The target was a bacterial VOC family protein.

Target sequence: MGRPVVHFEIGCRDKAKTGDFFSRLFDWQIQDAGPAGIIDTASGQGIAGHITALGHEPHNYTMFYVEVEDVQASLDKAVELGGAKVVGPIPIPTGTFAWFKDPEGNVIGLVKTNN

Starting minibinder sequence: SSFFSSPEEFVEDFERFLENMEPEEPPEAGRHYRRVMRLVRRLLLGGDEDLEELFEEFMEALADAAAYIPPLPGAIYYMEFMKFLEMVRERRRQ

Predicted complex (target, then binder):
């Protein structure tokens, strides 16, 4: 069974400007979360995401998160397939989080939601 | 509602998270984390300081630390922190 993409992320320099752009373009609802802006598309379908500014190079990027049953196992398999671990697995309040790179260097997120 | 029963529980978990995230290089990442944690403790667990002044210091410290915190977990912890900070603010109004 394939694993779903459940979240997206947009990197930027200016969270307020980027948030305003997407709110005006797509009618997204964006909640301030300090270094991040949490995106609800307000469409009743699809997935949620966030925008972020500060501290990441490159500052302008898009990426997504795949939900898996076992973050460590997926990381191990990613490395076996020619990727690399970037961070994690790390417990967080919503579950478990990690990042990895594919063989081309694209950063992809992994999550496992509690319950 | 919150993932944590108390500000003490939140502080303990956030510190554990940052310890797991602390890289071997550069060494300033850990210094930024410790500054953030000192300010979080003062804001949530301290008694009689000017919260608005401390919050400004916290936001400066957070900006310095943000380069070393993945944004998704960072947002989750920030939202939880703000819930407890608002509880502290409300208690001081009473």
């Amino acid at each position: 069974m394939g694993r779903p993409v459940v979240h997206f992320e947009i990197g930027c320099r200016d969270k307020a400007k980027t948030g305003d752009f997407f709110s005006r373009l797509f009618d997204w609802q964006i909640q301030d979360a300090g270094p991040a802006g949490i995106i609800d598309t307000a469409s009743g379908q699809g997935i949620a995401g966030h925008i972020t500014a500060l501290g990441h190079e490159p500052h302008n990027y898009t990426m997504f998160y795949v939900e898996v049953e076992d973050v460590q196992a997926s990381l191990d398999k990613a490395v076996e397939l020619g990727g690399a671990k970037v961070v994690g697995p790390i417990p967080i309040p919503t579950g478990t989080f990690a990042w990895f790179k594919d063989p081309e260097g694209n950063v992809i997120g992994l999550v496992k939601t509690n319950n | 509602s919150s993932f944590f029963s108390s500000p003490e529980e939140f502080v303990e978990d956030f510190e554990r998270f940052l310890e797991n995230m602390e890289p071997e290089e550069p060494p300033e990442a850990g210094r930024h984390y410790r500054r953030v944690m000192r300010l979080v403790r003062r804001l949530l667990l301290g008694g009689d300081e000017d919260l608005e002044e401390l919050f400004e210091e916290f936001m400066e410290a957070l900006a310095d630390a943000a380069a070393y915190i993945p944004p998704l977990p960072g947002a989750i912890y920030y939202m939880e922190f703000m819930k407890f900070l608002e509880m502290v603010r409300e208690r001081r109004r009473q």

All structures and binding outcomes here were computed, and experiments might show something different.

## Candidate 1: I76L

I76L made the binder inferior in predicted binding to the starting design, which served as the first reference. Binder Ile76, in helix 4, had rested against target Pro93 and Thr94. The variant could not be placed reliably on the target, but since leucine is the same size as isoleucine, the side chain's branching probably mattered.

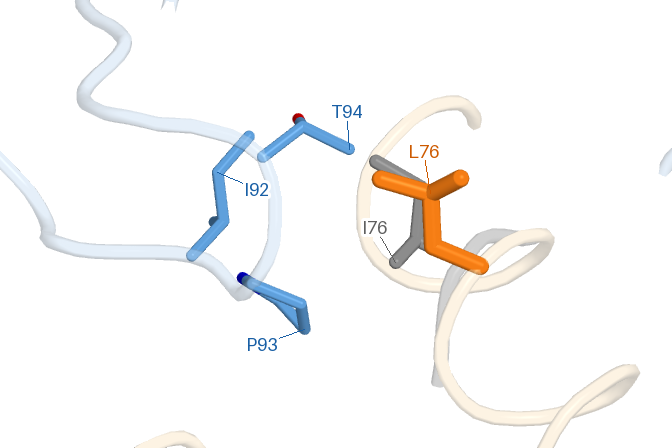
I76L beside target Ile92, Pro93 and Thr94, with the old side chain in gray, the new one in orange and target residues in blue. Each close-up shows one of several predicted models, with close polar atoms joined by dashes; the text goes by what most predictions agree on, which may be fewer bonds.

## Candidate 2: P73Y

Given P73Y, predicted binding dropped sharply. Binder Pro73, near the start of helix 4, had sat against target Ile92 and Phe97. No dependable pose emerged for the variant; tyrosine may have been too bulky for a hydrophobic spot that suited proline's compact ring.

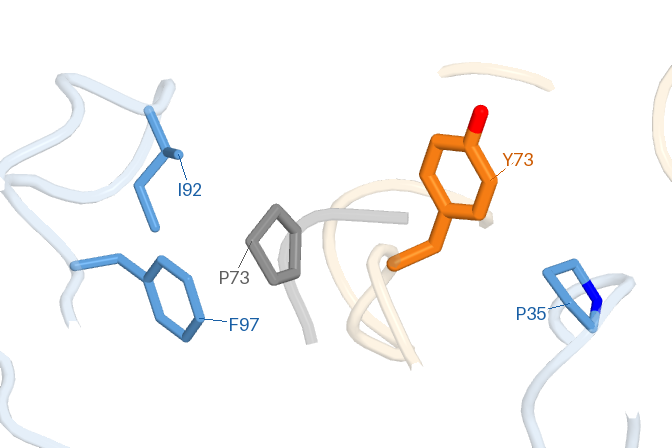
P73Y laid onto the reference pose, near target Pro35, Ile92 and Phe97.

## Candidate 3: F17P

Carrying F17P, the binder was severely impaired in modelled binding. Its Phe17, in helix 1, had covered target Ile90 and Ile92. The new contacts were uncertain, but proline removed a broad hydrophobic surface and, lacking a backbone amide hydrogen, may also have disturbed the helix.

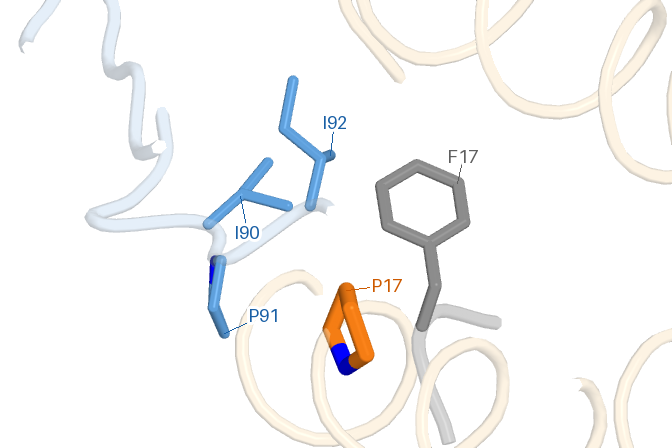
F17P with target Ile90, Pro91 and Ile92.

## Candidate 4: F17V

Checked in silico, F17V looked like a large downgrade. Valine kept binder position 17 hydrophobic, yet gave no trustworthy pose. It was probably too short to reach across target Ile90 and Ile92 as the phenyl ring had.

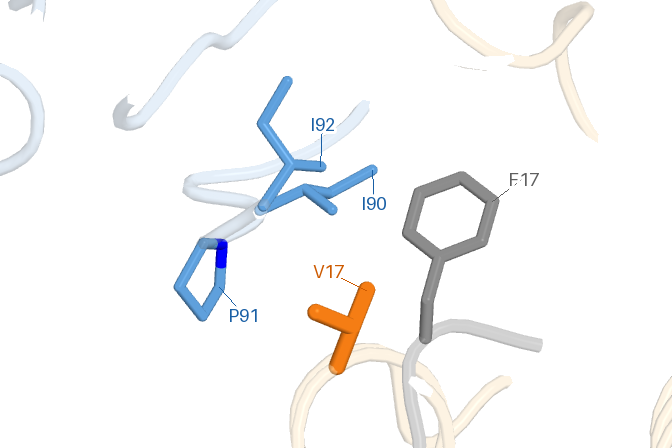
F17V beside target Ile90, Pro91 and Ile92.

## Candidate 5: F3W

Against the reference, the F3W variant lost on predicted affinity. Phe3, in the binder's N-terminal loop, had lain against target Pro93 and Thr94. The larger indole may have fitted this target loop less well, although its placement was unresolved.

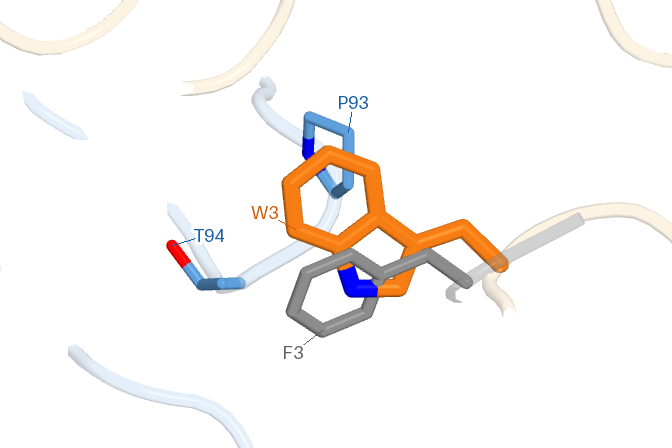
F3W next to target Pro93 and Thr94.

## Candidate 6: F17E

Where F17E was made, computed affinity fell steeply, and the bound arrangement was uncertain. Glutamate replaced the binder ring that had covered target Ile90 and Ile92. Burying a charge against these hydrocarbon side chains would likely cost hydration and offer little in return.

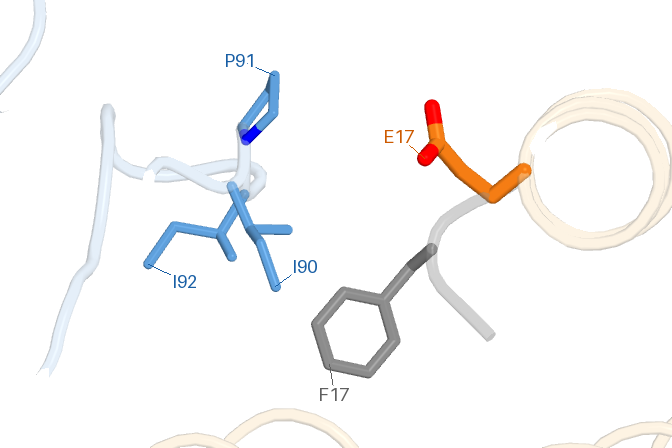
F17E overlaid on the reference pose, with target Ile90, Pro91 and Ile92.

## Candidate 7: F3L+P71L

F3L+P71L left the binder inferior to the reference in expected binding. Binder Phe3 had touched target Pro93 and Thr94, while binder Pro71, at the start of helix 4, had met target Glu9, Thr52 and Trp99. Losing the aromatic ring or enlarging residue 71 could each have hurt, and the paired change, which gave no reliable pose, did not separate them.

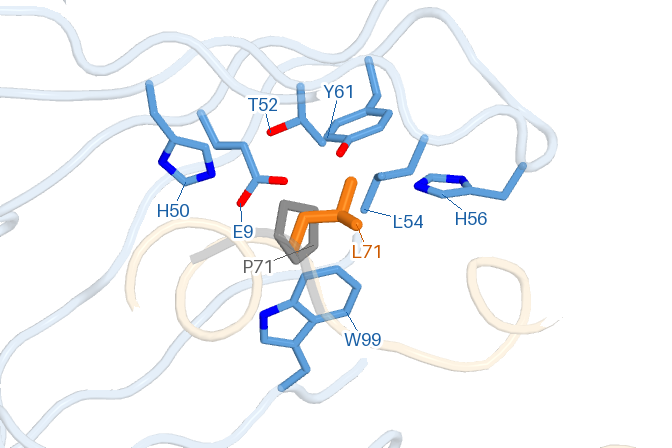
P71L among target Glu9, His50, Thr52 and Trp99.

## Candidate 8: L72K

With L72K, modelled binding dropped. Binder Leu72, in helix 4, had nestled against target His7, His50 and Tyr65. Where the lysine would sit was unclear, but these rings plausibly suited a compact nonpolar partner better than a long, charged one.

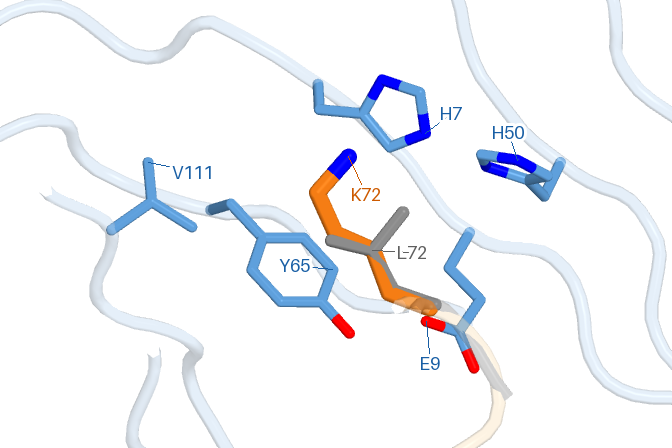
L72K with target His7, Glu9, His50, Tyr65 and Val111.

## Candidate 9: P71Q+Y77I

Carrying P71Q+Y77I, the binder was greatly impaired in predicted binding. In its helix 4, a longer polar residue replaced the proline beside target Glu9, Thr52 and Trp99, and isoleucine replaced the aromatic ring against target Pro93. The complex was too uncertain to interpret, so crowding at the first site and lost ring contact at the second both remained possible.

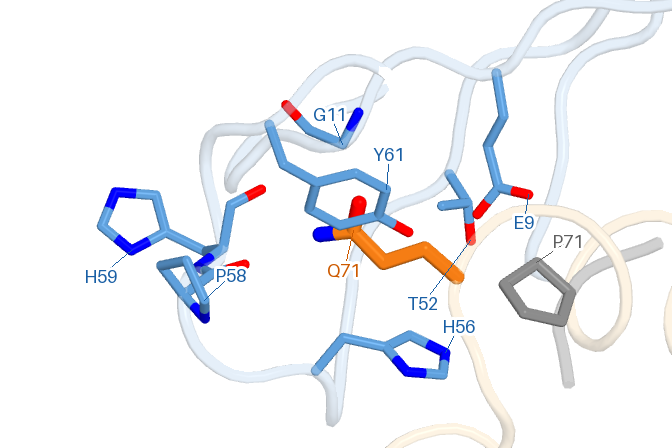
P71Q laid onto the reference pose, near target Glu9, Thr52, His56 and Tyr61.

## Candidate 10: L72I

In silico, L72I looked like a downgrade. It preserved the size and hydrophobicity of the binder residue facing target His7, His50 and Tyr65, but produced no convincing pose. Together with the lysine result, this suggested that the site depended on leucine's particular shape.

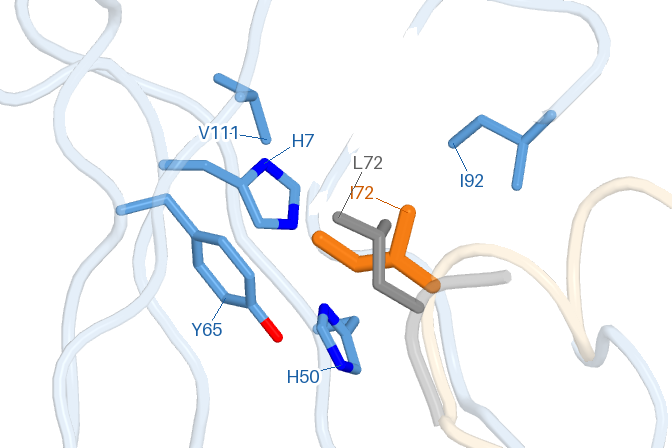
L72I beside target His7, His50, Tyr65, Ile92 and Val111.

## Candidate 11: F3W+F4Y

The F3W+F4Y variant lost to the reference on computed affinity. Both binder phenylalanines had contacted target Pro93, with Phe3 also reaching target Thr94, and their replacements could not be located with confidence. F3W had already been unfavorable alone, and adding a hydroxyl at binder position 4 did not rescue it.

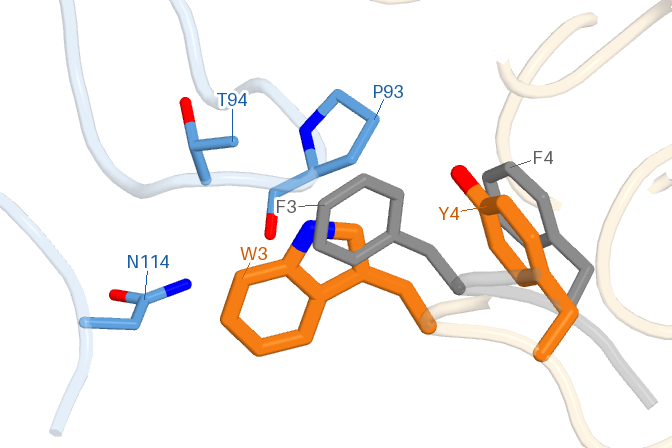
F3W+F4Y with target Pro93, Thr94 and Asn114.

## Candidate 12: R16Y

With R16Y in place, predicted affinity slipped. Binder Arg16, in helix 1, had donated a hydrogen bond to the backbone of target Pro91. The stiffer tyrosine may have been unable to reproduce it or may have fitted poorly, but the pose was too doubtful to tell. The starting design remained the reference.

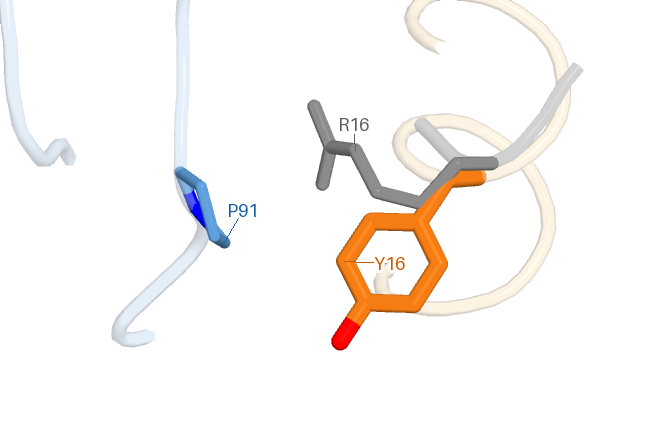
R16Y next to target Pro91.

## Candidate 13: P71G

P71G made the binder far superior to the reference in predicted binding. Binder Pro71 had pressed against target Glu9, Thr52 and Trp99, whereas glycine only grazed target Pro35, Ala36, His50 and Thr52.

The gains lay elsewhere. Binder Leu62 and Ala66, in helix 3, came against target Pro35, and binder Ala67 formed a hydrogen bond between its backbone and that of target Gly55. Binder Leu72 gave up its packing with target His50, as did binder Tyr78 with target Pro35. Removing the proline's bulk and backbone constraint probably let the neighboring loop and helix settle onto the target. P71G was carried forward in the new reference.

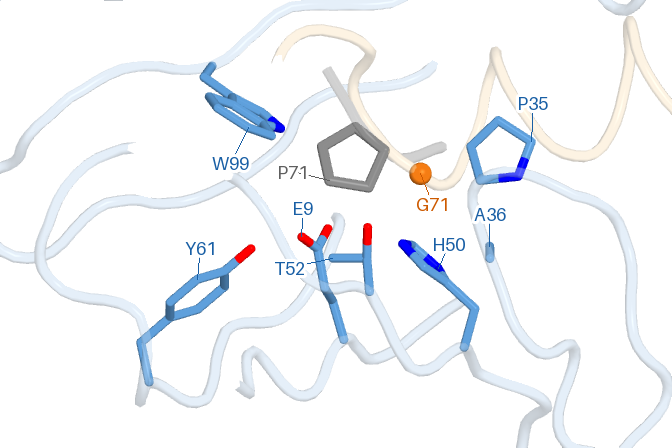
P71G among target Glu9, Pro35, Ala36, His50, Thr52 and Trp99.

## Candidate 14: F17L

Given F17L, computed binding dropped far below the new reference. Binder Phe17 had still spanned target Ile90 and Ile92, while the leucine variant found no well-defined pose. With proline, valine and glutamate also heavily penalized, the position appeared to need the broad, flat ring, beyond simple hydrophobicity.

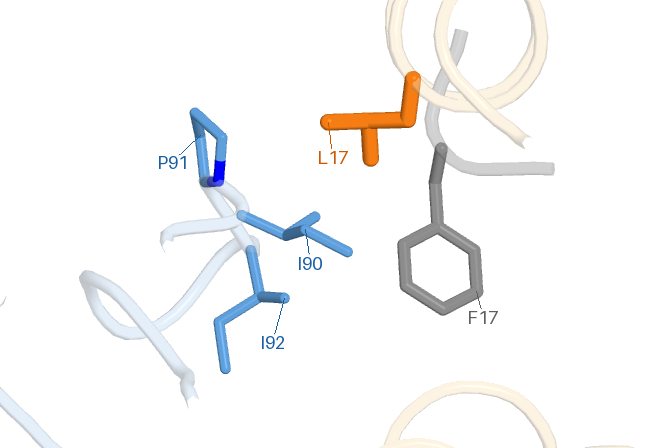
F17L superimposed on the reference pose, with target Ile90, Pro91 and Ile92.

## Candidate 15: Y78F

Carrying Y78F, the binder was essentially unchanged in modelled binding. At this helix 4 position, phenylalanine lay against target Ala33 and Gly34 as tyrosine had, suggesting that the hydroxyl added little. Binder Arg16 lost its hydrogen bond and packing with target Pro91, and binder Met79 lost contact with target Ile38, at no evident net cost. The reference kept Tyr78.

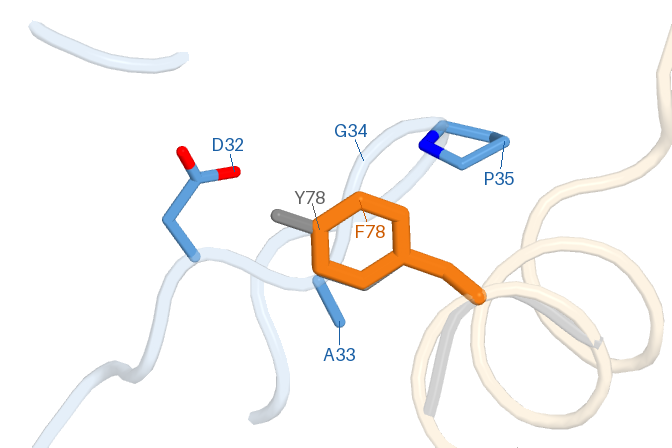
Y78F beside target Asp32, Ala33, Gly34 and Pro35.

## Candidate 16: N20R+A67P

Checked in silico, N20R+A67P looked like an upgrade. In binder helix 1, Asn20 had touched target Ile90, and the longer arginine lay against target Pro91. In the binder loop before helix 4, Pro67 rested on target Gly55 in place of alanine's backbone hydrogen bond.

Binder Glu24 also gained a salt bridge with target Lys85 and contact with target Val87, and binder Ala66 reached target Leu54. Binder Arg16 let go of target Pro91, and binder Leu62 of target Pro35. Arginine's reach or a stiffer loop could have helped, but neither substitution was tested alone. Both joined P71G in the reference.

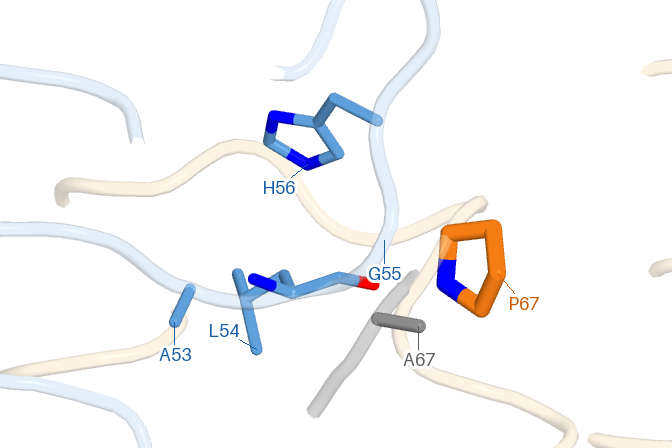
A67P with target Ala53, Leu54, Gly55 and His56.

## Candidate 17: I76L

Against the updated reference, the I76L variant lost on predicted affinity, as it had in the starting design. This time the leucine could be placed, and it touched target Pro93 and Thr94 just as binder Ile76 had. The contacts did not explain the loss, though the repeat pointed to a preference for isoleucine's shape.

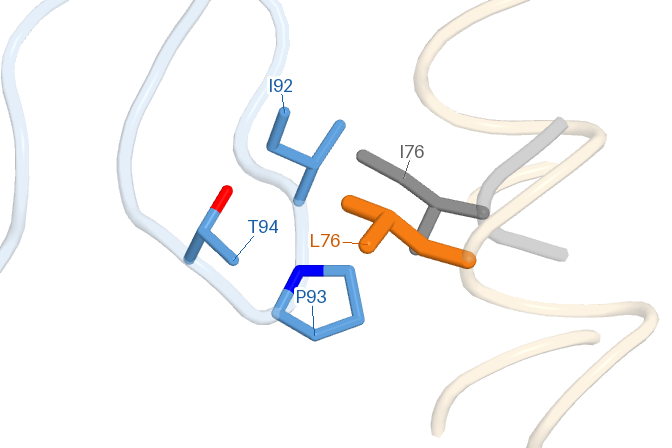
I76L near target Ile92, Pro93 and Thr94.

## Candidate 18: E24Y

Where E24Y was made, computed affinity climbed. Binder Glu24, in helix 1, had formed a salt bridge with target Lys85, touched target Val87 and hydrogen-bonded to the backbone of target Gly88. Tyrosine gave up the salt bridge, kept a hydrogen bond to Gly88 and spread over target Val86, Val87 and Ile90. Covering this hydrophobic patch was probably worth more than the charge pair.

Elsewhere, binder Leu62 and Ala66 returned to target Pro35, with Ala66 leaving target Leu54. Binder Pro67 exchanged its packing against target Gly55 for a backbone hydrogen bond, while binder Ile69 lost a backbone hydrogen bond to target His56. E24Y was carried forward.

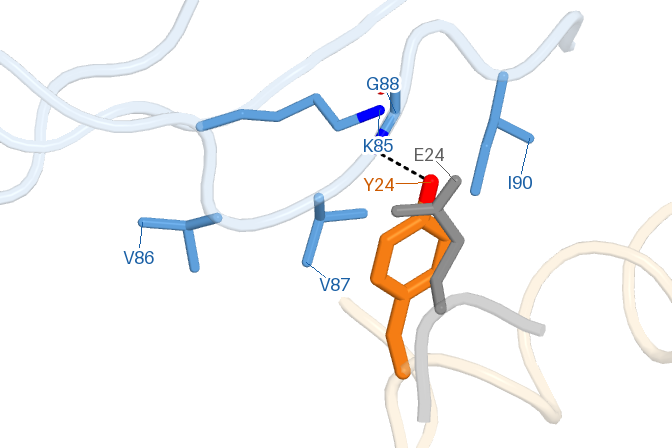
E24Y beside target Lys85, Val86, Val87, Gly88 and Ile90.

## Candidate 19: Y78L

Y78L made the binder inferior to the reference in expected binding. Binder Tyr78 had covered target Ala33 and Gly34, whereas leucine touched target Pro35 instead. Binder Ala66 shifted from target Pro35 to Leu54, binder Pro67 traded its hydrogen bond with target Gly55 for packing, and binder Tyr24 exchanged contact with target Val86 for Gly88. Since phenylalanine had been tolerated, a flat ring probably suited the small Ala33 and Gly34 better than a branched chain did. The substitution was not kept.

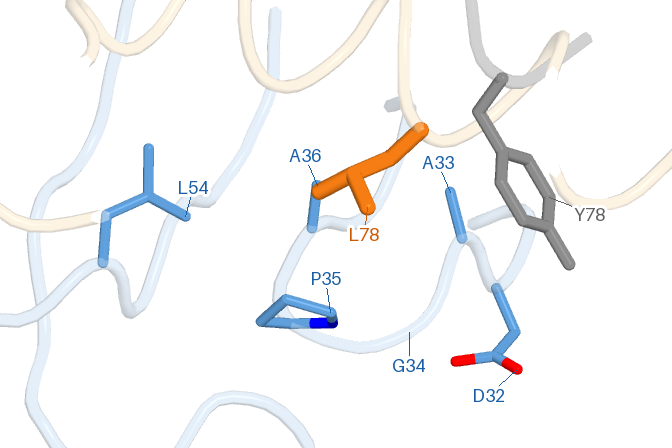
Y78L with target Ala33, Gly34, Pro35 and Leu54.

## The final design and the target's preferences

The best design overall was candidate 18, which carried N20R+E24Y+A67P+P71G and was predicted to bind far better than the start.

Final sequence: SSFFSSPEEFVEDFERFLERMEPYEPPEAGRHYRRVMRLVRRLLLGGDEDLEELFEEFMEALADAAPYIPGLPGAIYYMEFMKFLEMVRERRRQ

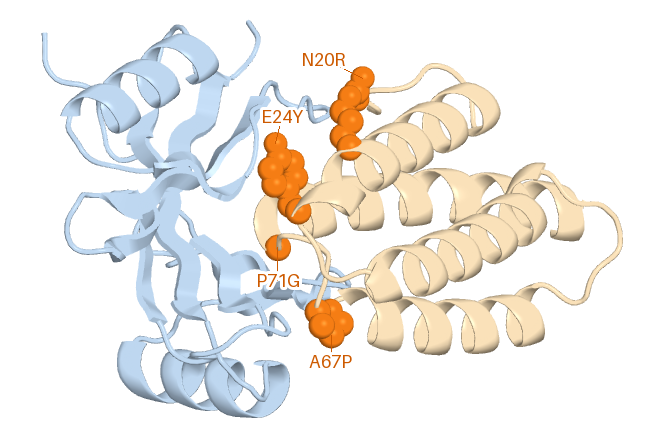
The whole final complex, with the target in pale blue, the binder in pale orange and the side chains that differ from the start as orange spheres.

The predictions favored closely fitted hydrophobic cover for the target stretch from Val86 to Thr94. Binder position 17 needed phenylalanine over target Ile90 and Ile92, and binder position 24 did better with a tyrosine that combined nonpolar contact with a hydrogen bond to the backbone of target Gly88. Binder Phe3, Phe4, Ile76 and Tyr77 surrounded target Pro93. Phenylalanine was preferred to tryptophan at 3 and isoleucine to leucine at 76, while 4 and 77 were never changed alone.

Along binder helix 4, the predictions favored glycine at 71, leucine at 72 against target His7 and Tyr65, proline at 73 against target Ile92 and Phe97, and an aromatic ring at 78 over target Ala33 and Gly34. Binder Arg20 and Pro67 were supported only as a pair. The binder changes to avoid, by these predictions, were charge at 17 or 72, bulk at 73 and probably 71, aliphatic replacements for the rings at 17 and 78, and swaps between leucine and isoleucine at 72 and 76.